User: What surface does this minibinder cover on its target, ferrous ion uptake protein A from Bacillota?

Target: MTLAQATRGQRLLIAAIPDAAIRAQAIRFGIAEGAEVECYEKLPAGPIVIGRGKQEIAIGRRLAENIEVKPA

Starting binder: MNLEKKKEIVRKLRNLVEEMGGKIVNVIPSEDYDSMSPEEAFRELYGMFSFLERALLRQGEMSEEERREKREIAEKYYEEFKNQ

A model of the two together, with the target as the first chain:
């Protein structure tokens, strides 16, 4: 499944981030393959909000559609 | 078509969003906004603004008066964008 398909409250493991530039940027926020995140909020046609600890990260919808995740 | 004007308005909204973000909430765009169509970029940024507005108010990082001021600015950009 993709990160864009996540539902509020779901815990997820990041399985893959294919784009190298996006992967490098995401690492700065602790988002890498194997990382555990929680879906905090999903706005209709808007960004996906995930949490890792106390950190909230709003991710563009198209980007989230290209991040592979699996249930944690 | 007013592509240059649309791109200018997108840059203004991006600046507003970036100014609001980065304190408690990090924003990761779908891609370089210059590579997106102005319509797609604006839509994403307006959604980011709406999220930040609620998040910052909820966490006490922005007063209701400050929220209202930011919203007026964002709504001005929306009307300007729509009229292009």
């Amino acid at each position: 499944m993709t990160l864009a398909q996540a539902t509020r409250g779901q815990r997820l493991l990041i399985a893959a981030i294919p784009d190298a530039a996006i992967r490098a940027q995401a690492i700065r926020f602790g988002i890498a393959e194997g990382a555990e995140v929680e879906c905090y909020e999903k706005l209709p046609a808007g960004p996906i909000v995930i949490g890792r600890g106390k950190q909230e990260i709003a991710i563009g919808r198209r980007l989230a559609e290209n991040i592979e995740v699996k249930p944690a | 078509m007013n592509l240059e004007k649309k791109k200018e308005i997108v840059r203004k909204l991006r600046n507003l969003v970036e100014e609001m973000g980065g304190k408690i909430v990090n924003v990761i765009p779908s891609e370089d906004y210059d590579s997106m169509s102005p319509e797609e970029a604006f839509r994403e940024l307006y959604g980011m603004f709406s999220f930040l507005e609620r998040a910052l108010l909820r966490q006490g990082e922005m007063s209701e008066e400050e929220r209202r001021e930011k919203r007026e600015i964002a709504e001005k950009y929306y009307e300007e964008f729509k009229n292009q």

Expert: The site spans strands, including target Q55 to I59, nearby loops, and helices bearing target F29 and R62. All structures and binding effects here are computed, and only experiments could confirm them. Each trial edits the incumbent, the best binder so far, and its edits carry forward only if it ranks higher.

User: What does M48Q+F51K do in the binder's second helix?

Expert: The start has no reliable placement, so its contacts are unknown. The variant ranks lower and is also unplaced. Two polar replacements may remove useful hydrophobic surface.

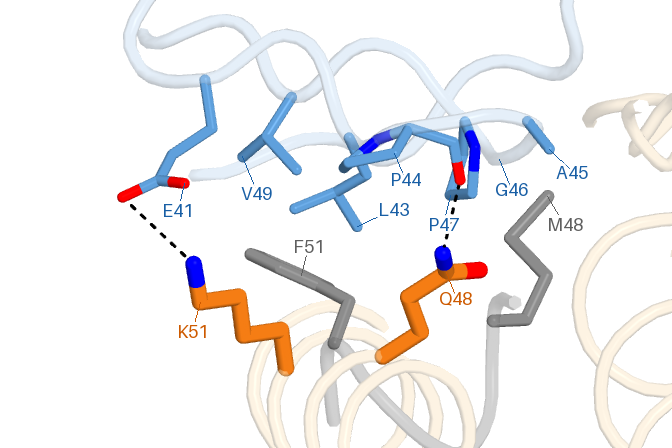
Binder F51K and M48Q near target L43, P47 and V49, with old side chains gray, new ones orange and target residues blue. Dashes in these pictures mark polar contacts in a single prediction; some don't hold up in repeat predictions, and the text doesn't count them.

User: And E40K+R54A, in the same helix?

Expert: Neither old residue has known partners. Predicted affinity decreases, and there is no trustworthy pose to explain why.

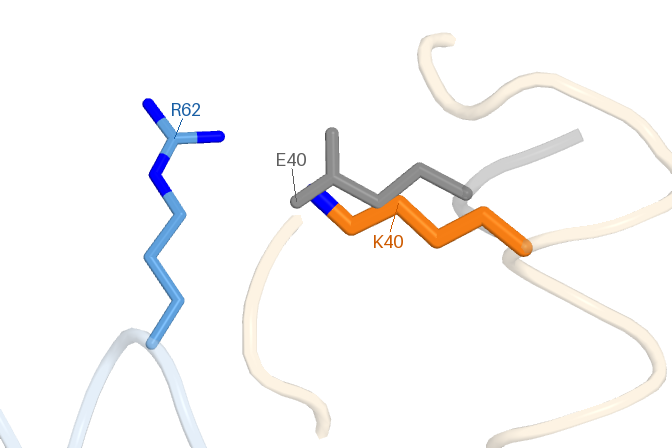
Binder E40K beside target R62.

User: What about V25N+N26F+F51M?

Expert: These change the first strand and second helix, again from unknown contacts. The combination is computed to be unfavorable. Placement stays uncertain, leaving the cause open.

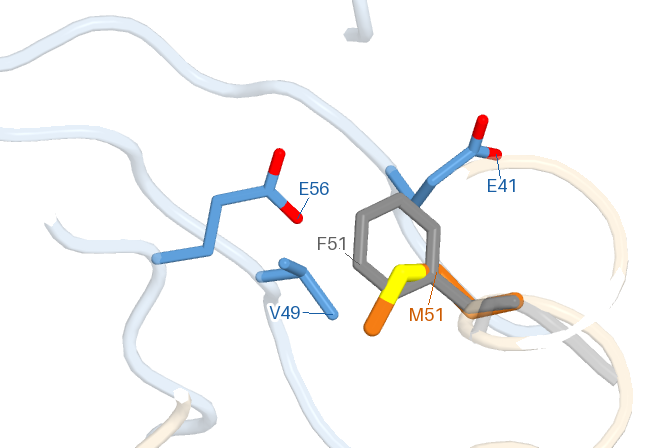
Binder F51M near target E41, V49 and E56, with the old binder laid onto the new pose.

User: How does I24N+V25R fare?

Expert: Both sit where a loop enters the first strand, without established partners. The pair ranks higher and becomes the incumbent. A pose emerges, but binder N24 holds no steady contact and R25 lies near the similarly charged target R28, so contacts don't explain the gain.

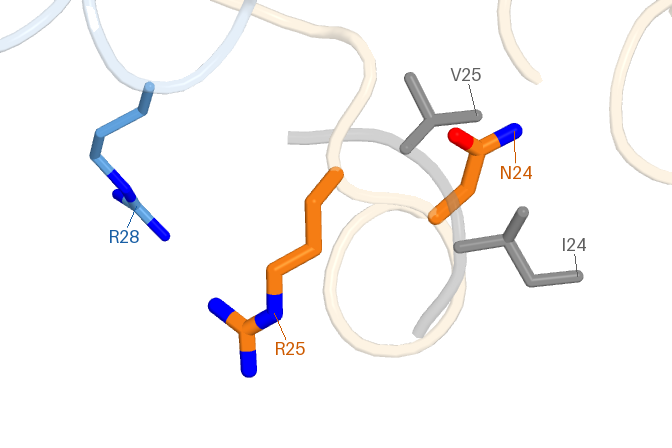
Binder V25R and I24N with target R28, the old binder laid onto the new pose.

User: What about S30R+E31A+M36Q, in the loop after that strand?

Expert: Binder S30 lies against target R62 and hydrogen-bonds to its backbone, binder E31 is near target D19, and binder M36 grazes target R62. Predicted affinity is far lower, and the pose becomes uncertain. An arginine beside target R62 could be repelled, though no edit is isolated.

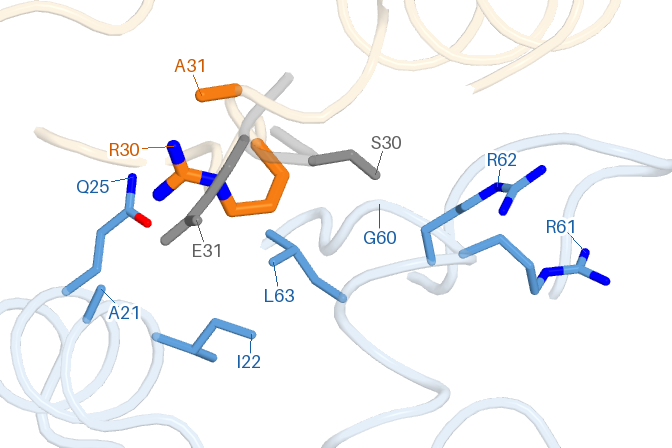
Binder S30R and E31A near target Q25, R62 and L63.

User: And R25E+M48F?

Expert: Binder R25 is near target R28, while binder M48 rests on target P47 and A58. Predicted affinity increases, and both edits are kept. Binder E25 brushes target F29, and binder F48 extends the packing to target I59. Relief of charge repulsion and a broader hydrophobic contact may both contribute.

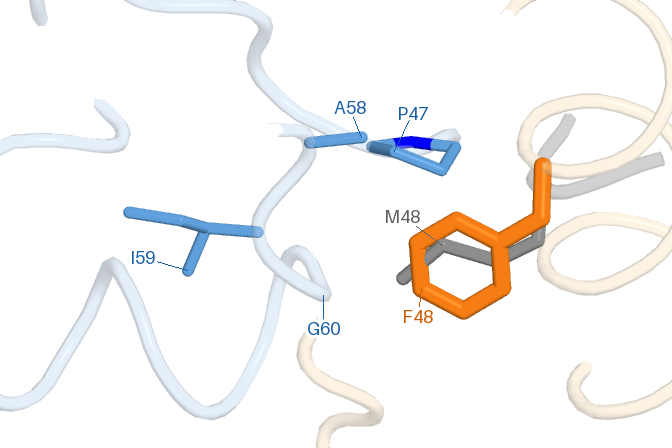
Binder M48F with target P47, A58, I59 and G60.

User: What happens with E31L+E40K?

Expert: Both glutamates form salt bridges with target R62. The variant ranks far lower and cannot be placed reliably. Removing both acids while adding a positive charge probably leaves that arginine poorly matched.

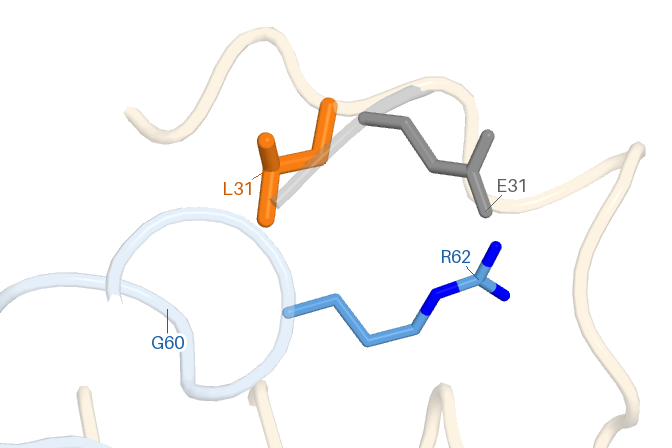
Binder E31L near target G60 and R62, with the variant laid onto the earlier pose.

User: And E25V+E31M?

Expert: Binder E25 skims target F29, and binder E31 pairs with target R62. Predicted affinity is far higher, making this the incumbent. Binder M31 lies against target R62, while the restored V25 only grazes target E56. Binder N24 now meets target K54 and hydrogen-bonds to target Q55 and the E56 backbone. Valine's preference for strands may help extend the pairing, though the edits share the credit.

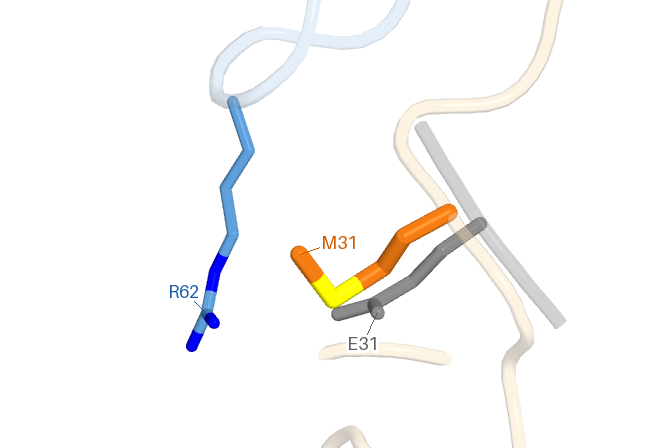
Binder E31M beside target R62.

User: What does N26S+R58L do?

Expert: Binder N26 touches target F29 and pairs with the backbone of target E56 and A58; binder R58 forms a salt bridge with target E56. Predicted affinity is essentially unchanged, so the incumbent stays. Serine keeps those contacts, plausibly because backbone bonds need no particular side chain. Leucine loses the bridge, which seems dispensable here.

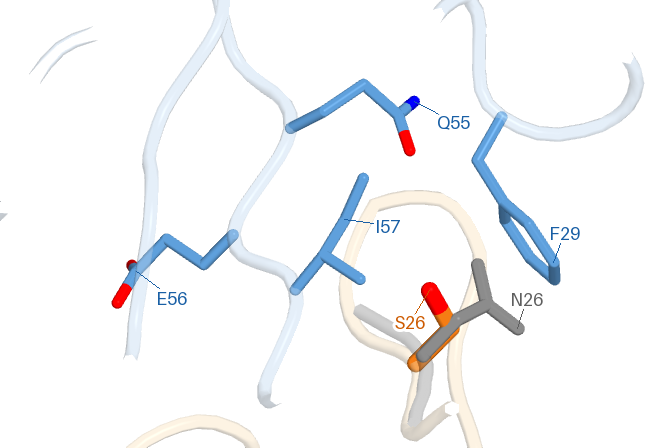
Binder N26S near target F29, E56 and I57.

User: How about V25R+F48W?

Expert: Binder V25 brushes target E56, and binder F48 covers target P47, A58, I59 and G60. The pair is computed to be strongly unfavorable, with no dependable pose. Tryptophan may be too bulky, or arginine may revive the repulsion with target R28, although an earlier incumbent tolerates it.

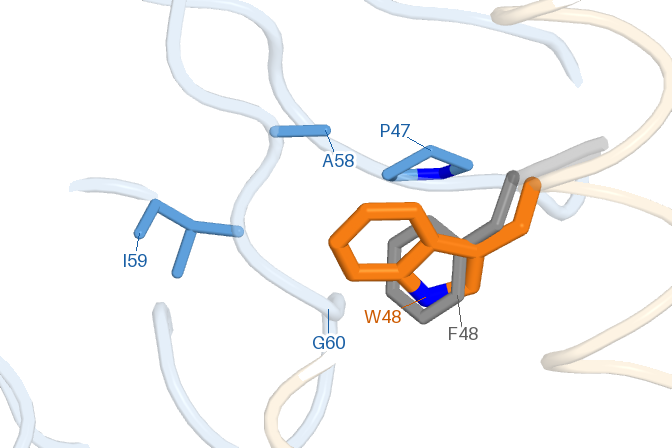
Binder F48W with target P47, A58, I59 and G60.

User: And N26K+I28L?

Expert: Both old residues pair with the target strand and touch target F29; binder I28 also meets target I57, I59 and L63. The variant ranks about level and is not kept. Backbone bonds persist, and leucine trades target I57 for Q25 and A26, suggesting that this patch accepts either aliphatic shape.

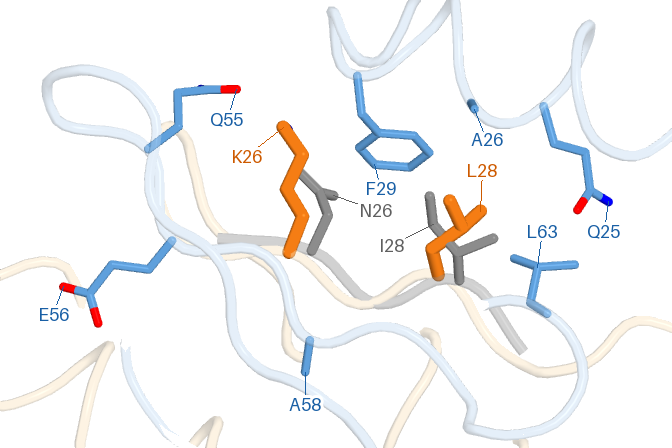
Binder I28L and N26K near target Q25, A26, F29 and E56.

User: What about P29M+S30D+M31P?

Expert: Binder P29 grazes target L63, binder S30 hydrogen-bonds to the backbone of target R61 and R62, and binder M31 leans on the latter. Predicted affinity increases, and all three carry forward. Target R62 gains a salt bridge with binder D30 and a hydrogen bond to the binder's D32 backbone, but loses its bridge to binder E40. Binder M29 and P31 only skim target L63. The rearranged loop may hold the arginine better.

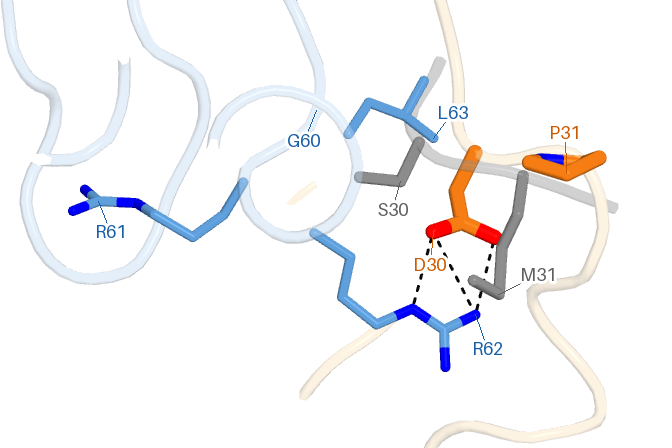
Binder S30D and M31P near target R61, R62 and L63.

User: How does E44M+F51I compare?

Expert: Binder E44 rests on target P47 and G60 and hydrogen-bonds to the target R61 backbone; binder F51 covers target V49, E56 and A58. The variant ranks far lower. Methionine touches target R61 without that bond, and isoleucine shifts toward target L43 and P47. Either change could be costly, as could the loss of binder D30's salt bridge.

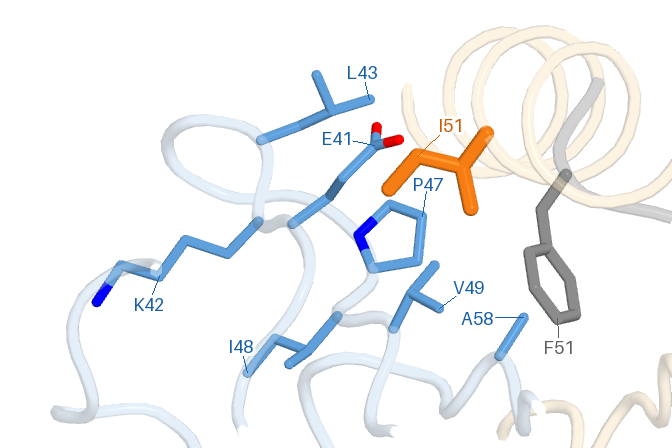
Binder F51I near target L43, P47, V49 and A58.

User: And D30S+R54K+R58H?

Expert: The old residues form salt bridges with target R62, E41 and E56, respectively. Predicted affinity is lower. All three bridges vanish, even with lysine keeping its charge, and binder E40's renewed pairing with target R62 apparently cannot compensate.

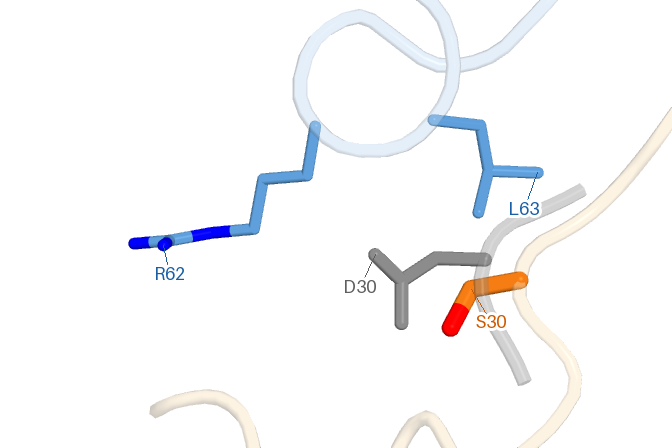
Binder D30S beside target R62 and L63.

User: What does K23L+E44R do?

Expert: Binder K23 lightly touches target Q55, while binder E44 bonds to the target R61 backbone. Predicted affinity decreases sharply. Leucine remains peripheral, but binder R44 loses the bond and brings positive charge near target R62, the likelier cause.

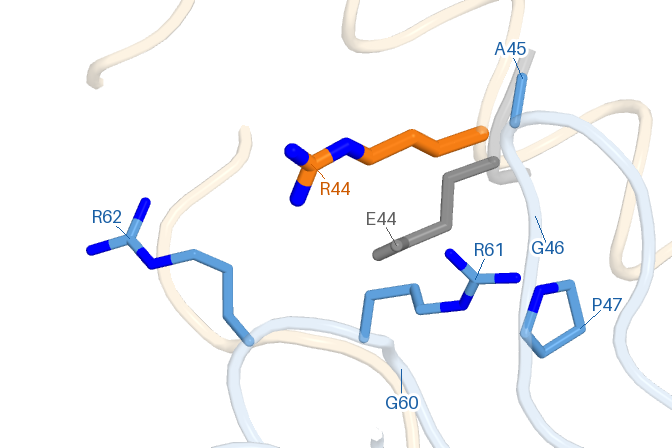
Binder E44R near target P47, R61 and R62.

User: What about D30S+F48I?

Expert: Binder D30 pairs with target R62, and binder F48 spans target P47 and A58 to G60. This ranks far lower. Serine loses the bridge, and isoleucine reaches only target P47. The earlier trial containing D30S suffers less, which suggests that the missing ring matters.

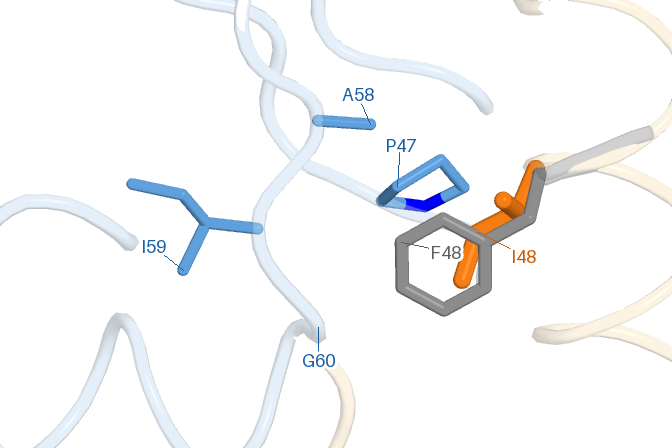
Binder F48I with target P47, A58, I59 and G60.

User: And M29P+M36E?

Expert: Binder M29 brushes target L63, and binder M36 lies against target R62. The pair is computed to be unfavorable. Binder E36 gains a salt bridge with that arginine, but binder D30 loses its own, so the acids may compete for one partner.

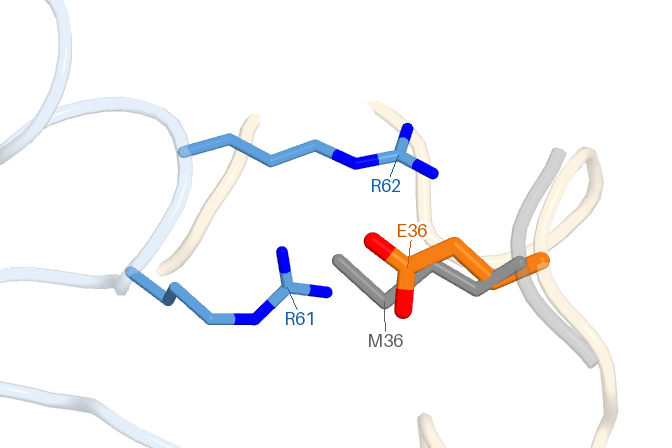
Binder M36E beside target R61 and R62.

User: How does V27L+E44D+F51I fare?

Expert: Binder V27 grazes target Q25, F29 and A58, binder E44 bonds to target R61, and binder F51 covers target V49, E56 and A58. Predicted affinity is far lower. Leucine stays marginal and aspartate keeps glutamate's contacts, but isoleucine shifts toward target L43, and binder N24 loses its hold on target K54 to E56. Losing the ring may disturb that end of the interface.

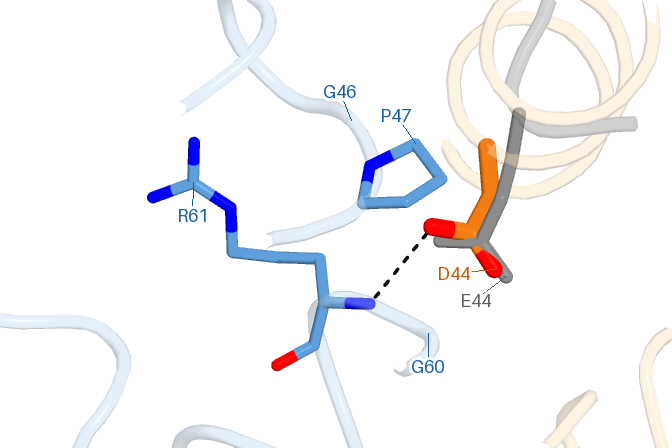
Binder E44D near target P47, G60 and R61.

User: And R43A+F51L?

Expert: Binder R43 rests on target A45, and binder F51 on target V49, E56 and A58. The variant ranks far lower. Alanine makes no lasting contact, and leucine leaves target E56 and A58 for target E41, L43, P47 and I48. Hydrophobicity may not substitute for the ring's shape, though R43A could contribute.

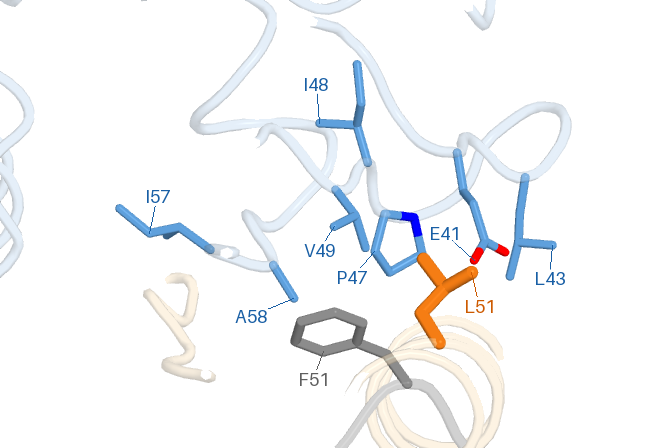
Binder F51L near target E41, L43, P47 and V49.

User: Which design ranks highest overall?

Expert: The incumbent carrying I24N+P29M+S30D+E31P+M48F, whose predicted affinity is far higher than the start's and whose interface is modelled with confidence.

Sequence: MNLEKKKEIVRKLRNLVEEMGGKNVNVIMDPDYDSMSPEEAFRELYGFFSFLERALLRQGEMSEEERREKREIAEKYYEEFKNQ

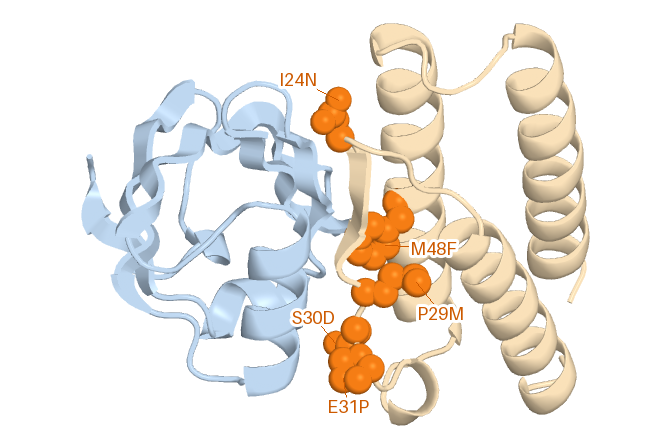
The whole final complex, with the target pale blue, the binder pale orange and side chains differing from the start as orange spheres.

User: What does this target want from a binder?

Expert: The predictions favor backbone pairing from binder positions 24, 26 and 28 to target E56, A58 and G60. On the binder, that goes with asparagine at 24, valine at 25 and isoleucine or leucine at 28, while 26 accepts several polar side chains. They also favor phenylalanines at binder 48 and 51 over target P47, V49 and A58, glutamate at binder 44 for the target R61 backbone, and aspartate at binder 30 for target R62.

They disfavor positive charge near target R62, an acid competing with binder D30, and aliphatic or bulkier replacements for the rings. Since every trial combines edits, these single-position preferences remain inferences.